The target is a thioredoxin family protein from Alphaproteobacteria.

Target sequence: MIKTFAFLFLSCVAQPAVADRILLMAEEEGCYWCDQWTFEIGAIYSKTTEGQSAPLKRYDLHAGPPPDITLAMPVNFTPTFMLIQDGVEVGRIEGYPGSNFFWGLLDQLIQQAPAVISSEG

Starting nanobody, numbered sequentially along the chain: QVQLVETGGGLVQAGGSLRLSCAASGRTIDDYTMAWFRQAPGTEREFVALILVSGNAFYADSVKGRFVISRDNDKNMAYLQMNSLKSEDTAIYYCGAGPARRIGFPPSASSYDYWGQGTQVTVSS

Structure prediction before any mutation:
């Protein structure tokens, strides 16, 4: 008598991708412009829209980058700021041109990054 | 491949003005940081100005207040308005285009992938 084979349609449910976005900062002891960034921006960064969208992570240049991050190229200058999206570098700012211009640079990196497929609405 | 062509160079007396134009073809400049560099004989290319996709501009100290960089993405053009010219501004001026997602400071010619052939600016005293 009839054995019903239930055909489970494996619908490919596209889960919303939550981009893990950080601003990765390479720094080193004795770096004047790293200290200037820290005083001018670092103190307030976590409170900004940019800082909430791309939380800061620092590393010492001489210790090397976090092991689960893929950089687009070597880091040979401090400070260097890298926008990391899902563990992959998608843009960078090498050096620090002052606080007023830095925000425009970071906003451009965020705007030019590959589209984040997150929640709609 | 972006092709860049500079125009508007020439001979001008000190205190005068020139406007350089950079016409891009092959691709739109929508995704590029645009810059002007200059080179006098026996020197390396020197940064003059850059303009972000957003229109934010950054200048070398030697030209700040005298030069204005601009862009027109619809016309695929970048411009350099040069006012109050000095003999020290005599150089070949190059338009460069670089990736919008990689920008270095101090600005360096190595950050720009595409270059025009240059236009001569000569400022007589």
């Amino acid at each position: 008598m009839i054995k019903t084979f239930a055909f489970l349609f494996l619908s490919c449910v596209a889960q919303p991708a939550v981009a893990d976005r950080i601003l990765l900062m390479a720094e080193e002891e004795g770096c004047y412009w790293c200290d200037q960034w820290t005083f001018e921006i670092g103190a307030i960064y976590s409170k900004t829209t940019e800082g909430q969208s791309a939380p800061l992570k620092r590393y010492d240049l001489h210790a090397g980058p976090p092991p689960d991050i893929t950089l687009a190229m070597p880091v040979n200058f401090t400070p260097t700021f890298m926008l990391i999206q899902d563990g992959v570098e998608v843009g960078r700012i090498e050096g620090y041109p002052g606080s007023n211009f830095f925000w425009g640079l970071l906003d451009q990196l965020i705007q030019q990054a590959p589209a984040v497929i997150s929640s709609e609405g | 491949q972006v092709q860049l062509v500079e125009t508007g160079g020439g001979l001008v007396q000190a205190g005068g003005s020139l406007r350089l134009s950079c016409a891009a073809s092959g691709r739109t400049i929508d995704d590029y940081t645009m810059a002007w560099f200059r080179q006098a004989p026996g020197t390396e290319r020197e940064f003059v100005a850059l303009i972000l996709v957003s229109g934010n501009a950054f200048y070398a100290d030697s030209v700040k207040g005298r030069f204005v960089i601009s862009r027109d993405n619809d016309k695929n053009m970048a411009y350099l308005q040069m006012n109050s010219l000095k003999s020290e501004d005599t150089a070949i001026y190059y338009c460069g285009a670089g990736p919008a997602r990689r920008i270095g400071f101090p600005p360096s010619a190595s950050s720009y992938d595409y270059w025009g052939q240059g236009t001569q600016v000569t400022v007589s005293s």

All structures and binding outcomes here are computed, not measured.

What happens when F105M puts methionine in the binder's CDR3?

Prediction: The design ranks worse than the parent sequence, the best design so far. Binder Phe105 touches target Pro97, Phe101 and Leu105, and forms a backbone hydrogen bond with target Glu94. Methionine keeps that bond and the Pro97 contact but loses the rest, suggesting that this hydrophobic patch suits a broad ring.

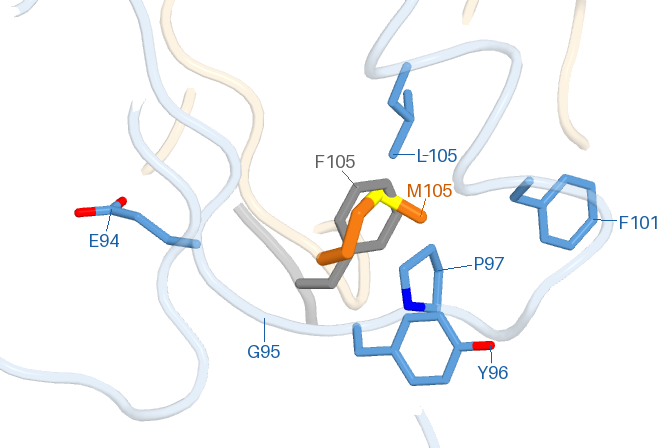
F105M near target Pro97, Phe101 and Leu105, with the old side chain gray, the new one orange and target residues blue. Throughout, dashed lines are the polar contacts of just the one model drawn; a bond that most other predictions lack is treated as absent in the text.

How does S54N in CDR2 fare?

Prediction: It ranks better and joins the parent sequence. Serine only grazes target Gln108. Asparagine's longer side chain hydrogen-bonds to the backbone of target Gly104, while its own backbone bonds to Gln108. These links to the helix probably outweigh binder Arg101's lost contacts with target Val90 and Gln112.

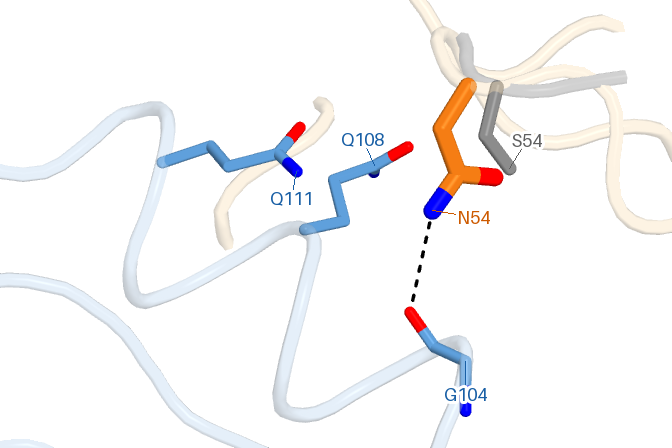
S54N beside target Gly104 and Gln108.

What about L52Y in CDR2 together with R101Y in CDR3?

Prediction: The pair is strongly disfavored by the calculation, which finds no reliable binding arrangement. In the parent sequence, binder Leu52 rests against target Phe101, Leu105 and Gln108, and binder Arg101 pairs with the backbone of target Arg92. A bulky tyrosine may crowd either site.

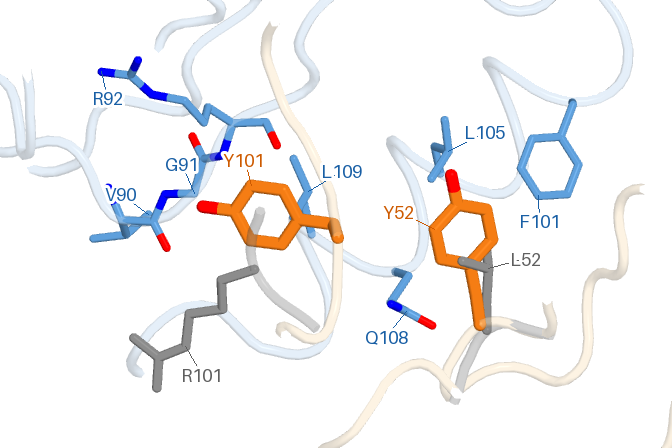
L52Y and R101Y overlaid on the parent pose, near target Arg92, Phe101 and Leu105.

What does I103S do in CDR3?

Prediction: The design ranks far worse, with no dependable placement on the target. Binder Ile103 makes backbone hydrogen bonds with target Arg92 and Glu94, and its side chain meets target Leu105. Small, polar serine cannot offer the same hydrophobic contact, which may matter in this version of the loop.

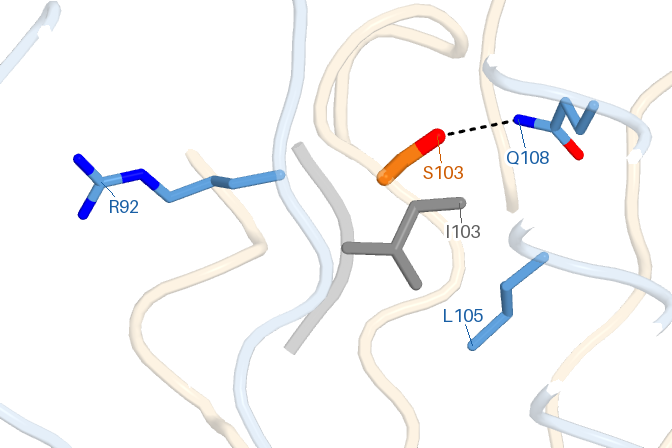
I103S near target Arg92 and Leu105.

How do L52K and R101I work together?

Prediction: They are predicted to weaken binding greatly, and the modelled complex is uncertain. Lysine would bring a charge to where binder Leu52 meets target Phe101 and Leu105. Isoleucine, branched close to the backbone, might disturb the pairing with target Arg92. Either could be responsible.

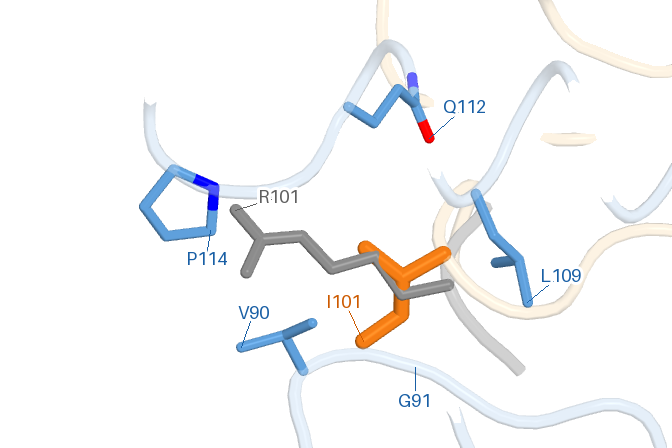
R101I overlaid on the parent pose, near target Val90, Leu109 and Gln112.

What follows from T33N in CDR1?

Prediction: The effect is strongly negative, leaving no trustworthy model of the complex. Binder Thr33 has no consistent target contact in the parent sequence, so the contacts do not explain this. It may help support the neighboring loops.

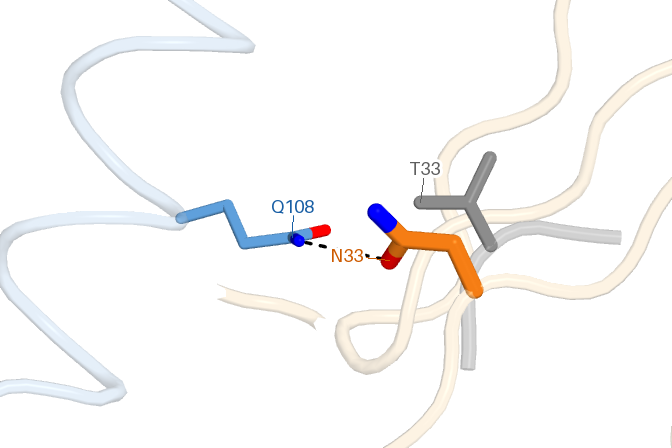
T33N near target Gln108.

What if F105A puts alanine in CDR3?

Prediction: The design is predicted to bind far more weakly, and its position on the target is unresolved. Binder Phe105 now touches target Ile93, Gly95, Pro97, Phe101 and Leu105. A methyl group cannot span that surface, which supports reading the ring as an anchor.

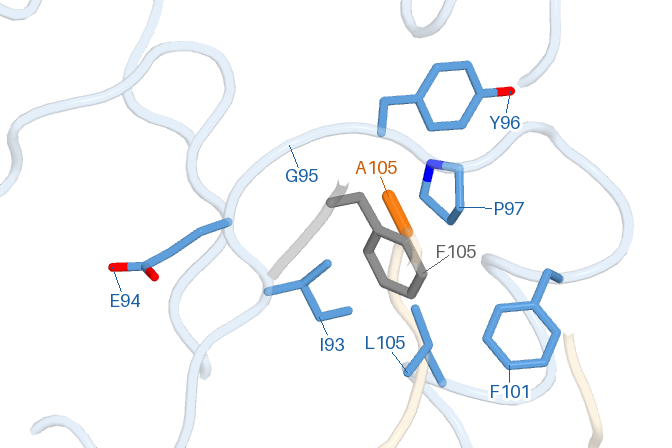
F105A overlaid on the parent pose, near target Pro97, Phe101 and Leu105.

How does L50F in CDR2 compare?

Prediction: It ranks far worse. Both leucine and phenylalanine touch target Phe101, so the contacts give no clear reason. The larger, stiffer ring may fit poorly among the binder's own side chains.

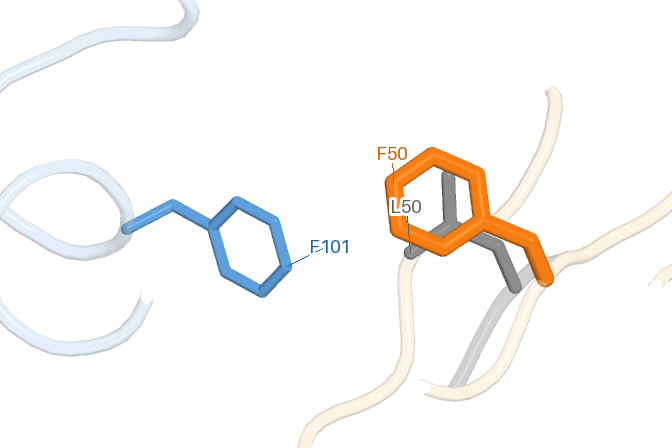
L50F beside target Phe101.

What does A100Y bring to CDR3?

Prediction: The rank is about the same, so alanine stays. The backbone of binder Ala100 hydrogen-bonds to target Gln108. Tyrosine instead lies against target Gln112 and bonds to its backbone, apparently an even trade.

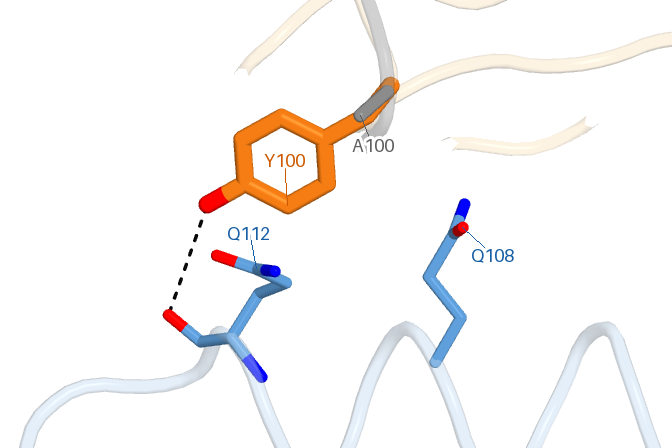
A100Y near target Gln108 and Gln112.

What happens with G104R in the binder's CDR3?

Prediction: The substitution is predicted to strengthen binding and is carried forward. Glycine scarcely reaches target Glu94, whereas arginine lies along it and forms a salt bridge. Pairing opposite charges plausibly explains the gain. Binder Arg101 also regains target Gln112, while binder Phe105 loses target Ile93.

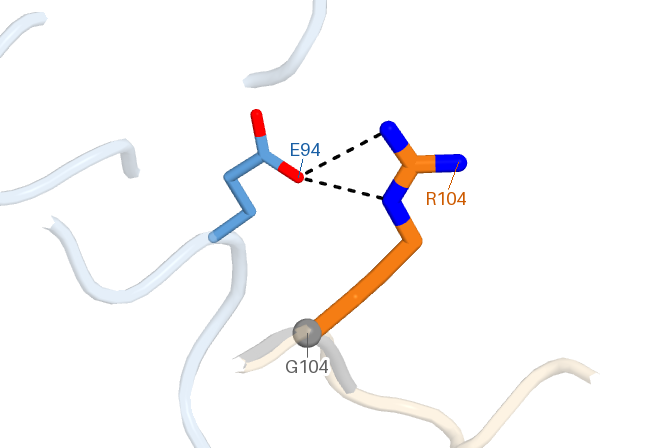
G104R beside target Glu94.

How does CDR3 respond to R102Y with F105G?

Prediction: The design ranks far worse. Binder Tyr102 keeps target Met73 and Arg92 and adds Ala72 and Gly91, but gives up arginine's salt bridge to Glu94. Binder Gly105 retains only its backbone bond, and binder Leu52 loses target Phe101 and Leu105. Removing the ring is a likely cause, given F105A, though the substitutions are not separated here.

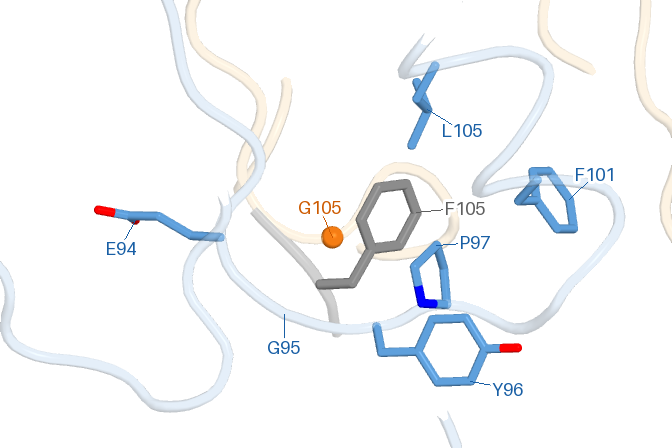
F105G near target Pro97, Phe101 and Leu105.

What about R104K combined with F105Y?

Prediction: The calculation strongly disfavors them, although both are chemically conservative. Binder Lys104 hardly contacts target Glu94, and the salt bridge disappears. Binder Tyr105 touches target Tyr96 and Pro97 but leaves Phe101 and Leu105, perhaps because its hydroxyl suits that patch poorly. Binder Asn54 also loses its hydrogen bonds. Neither substitution can be blamed alone.

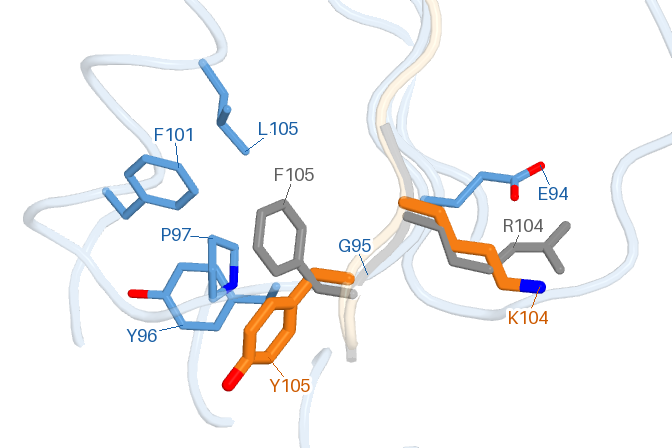
R104K and F105Y near target Glu94, Tyr96, Pro97 and Phe101.

How does R104F fare on its own?

Prediction: The effect is negative. Phenylalanine still touches target Glu94 and reaches target Phe77, but it cannot form a salt bridge. The added aromatic contact seemingly fails to make up for the lost charge.

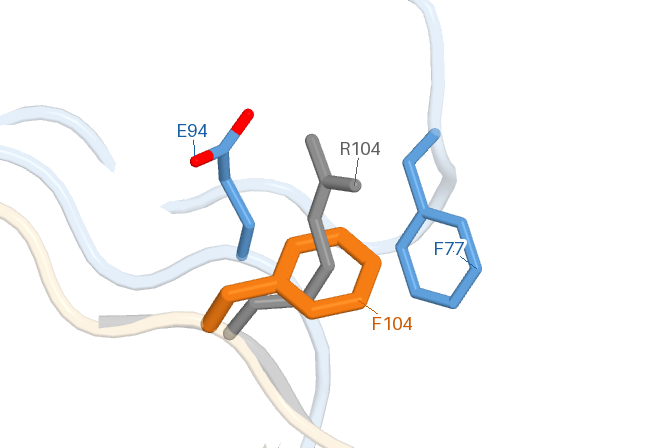
R104F near target Phe77 and Glu94.

What happens when R101L accompanies I103S?

Prediction: The design is predicted to bind more tightly, and both substitutions enter the parent sequence. Binder Leu101 keeps arginine's backbone pairing with target Arg92 and its contact with Gln112. Binder Ser103 loses target Leu105 but preserves the backbone bonds to Arg92 and Glu94. Elsewhere, binder Thr33 gains a hydrogen bond to target Gln108 as Asn54 loses one, and binder Leu52 reaches target Gly104.

I103S alone ranked far worse earlier, so its effect appears to depend on context. Leu101, the binder's recently acquired Arg104, or both may make serine acceptable.

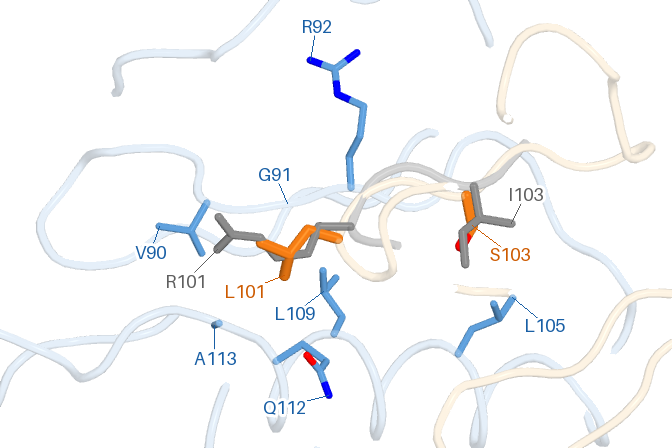
R101L and I103S near target Arg92, Leu105 and Gln112.

What does A100Y do in this parent sequence?

Prediction: This time it ranks worse. Tyrosine again bonds to the backbone of target Gln112, but alanine now has more to lose, since it nestles against Gln108 as well as bonding to it. Binder Thr33 also loses Gln108, and binder Leu101 loses Gln112. The ring may be displacing useful neighbors.

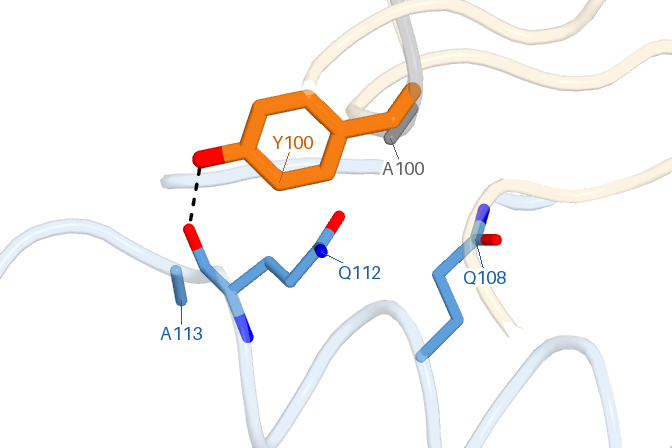
A100Y near target Gln108, Gln112 and Ala113.

How about D30S in CDR1?

Prediction: The effect is essentially neutral, and the substitution is not kept. Aspartate and serine both only brush target Gln112, so the charge at this peripheral position seems to matter little.

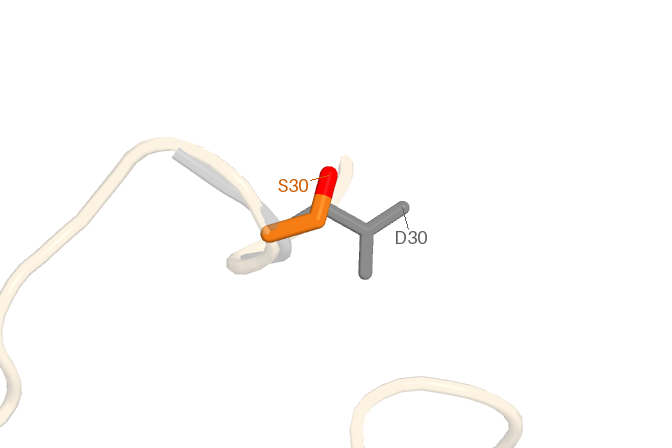
D30S, with no target residue close enough to be drawn.

What does R102V change in CDR3?

Prediction: The design ranks about level with the parent sequence, which keeps arginine. Valine holds the contact with target Met73 but loses the salt bridge to Glu94. That bridge appears dispensable here, possibly because binder Arg104 offers a positive charge nearby.

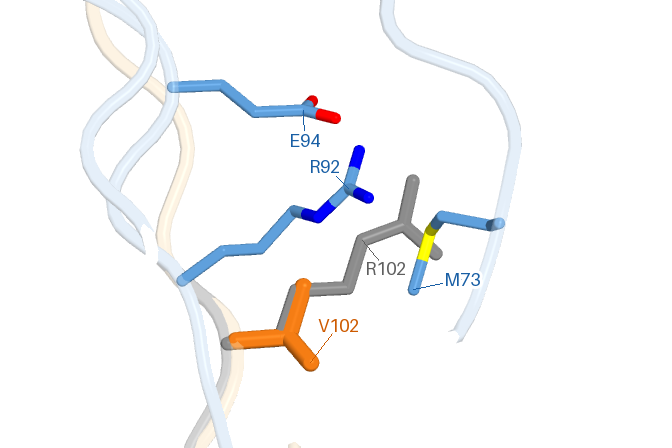
R102V near target Met73, Arg92 and Glu94.

What comes of pairing A100Y with F105A?

Prediction: Binding is predicted to be much weaker, with no credible bound arrangement. The pair replaces binder Ala100, which sits against target Gln108 and Gln112, and removes the ring covering target Pro97, Phe101 and Leu105. The lost ring probably dominates, since F105A alone had a similar effect earlier.

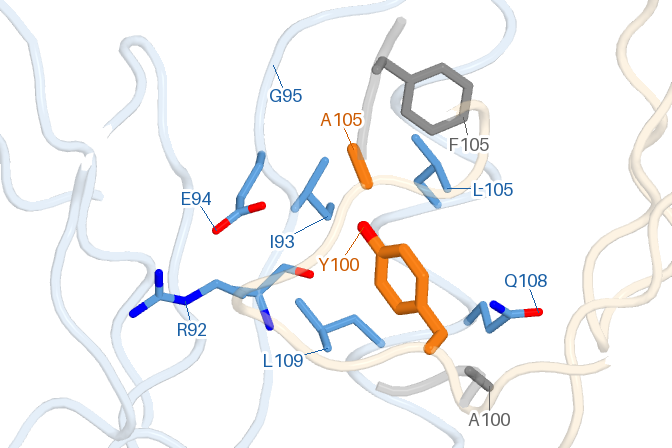
A100Y and F105A overlaid on the parent pose, near target Glu94, Leu105 and Gln108.

The best design overall carries S54N, R101L, I103S and G104R. It ranks far better than the start, and its interface is predicted with confidence.

Final sequence: QVQLVETGGGLVQAGGSLRLSCAASGRTIDDYTMAWFRQAPGTEREFVALILVNGNAFYADSVKGRFVISRDNDKNMAYLQMNSLKSEDTAIYYCGAGPALRSRFPPSASSYDYWGQGTQVTVSS

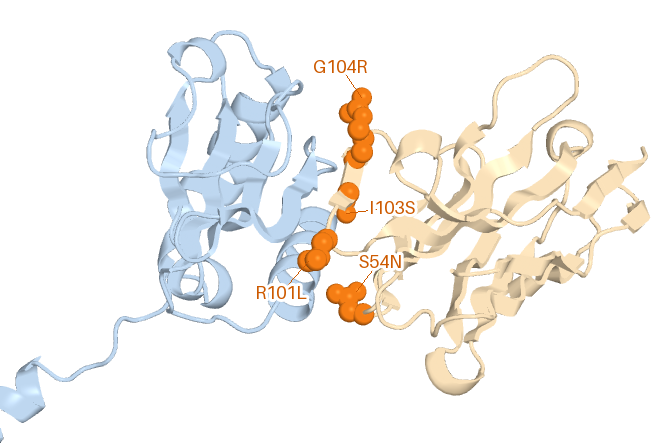
The final complex, with the target pale blue, the binder pale orange and the side chains that differ from the start as orange spheres.

The predictions favor a binder that covers the target's hydrophobic patch at Pro97, Phe101 and Leu105. They prefer phenylalanine at binder position 105, supported by leucines at 50 and 52 and by Phe58. Along the target helix, they favor binder Asn54 bonding to the backbone of target Gly104, with the compact binder residues Thr33 and Ala100 beside target Gln108.

On the target's strand, CDR3 pairs backbone to backbone with Arg92 and Glu94. Leucine at binder position 101 and serine at 103 are favored together, in a loop that has Arg104. That arginine is the preferred neighbor for target Glu94, although in the final model it rests against Glu94 and Phe77 without a clear salt bridge. Binder positions 30 and 102 tolerate the single substitutions tried.

The calculations argue against shrinking binder Phe105, enlarging Leu50, putting asparagine at 33 or introducing Ser103 alone into the original loop. Tyrosine at 100 brings no predicted gain, and the pairs that place tyrosine or lysine at 52 are strongly disfavored.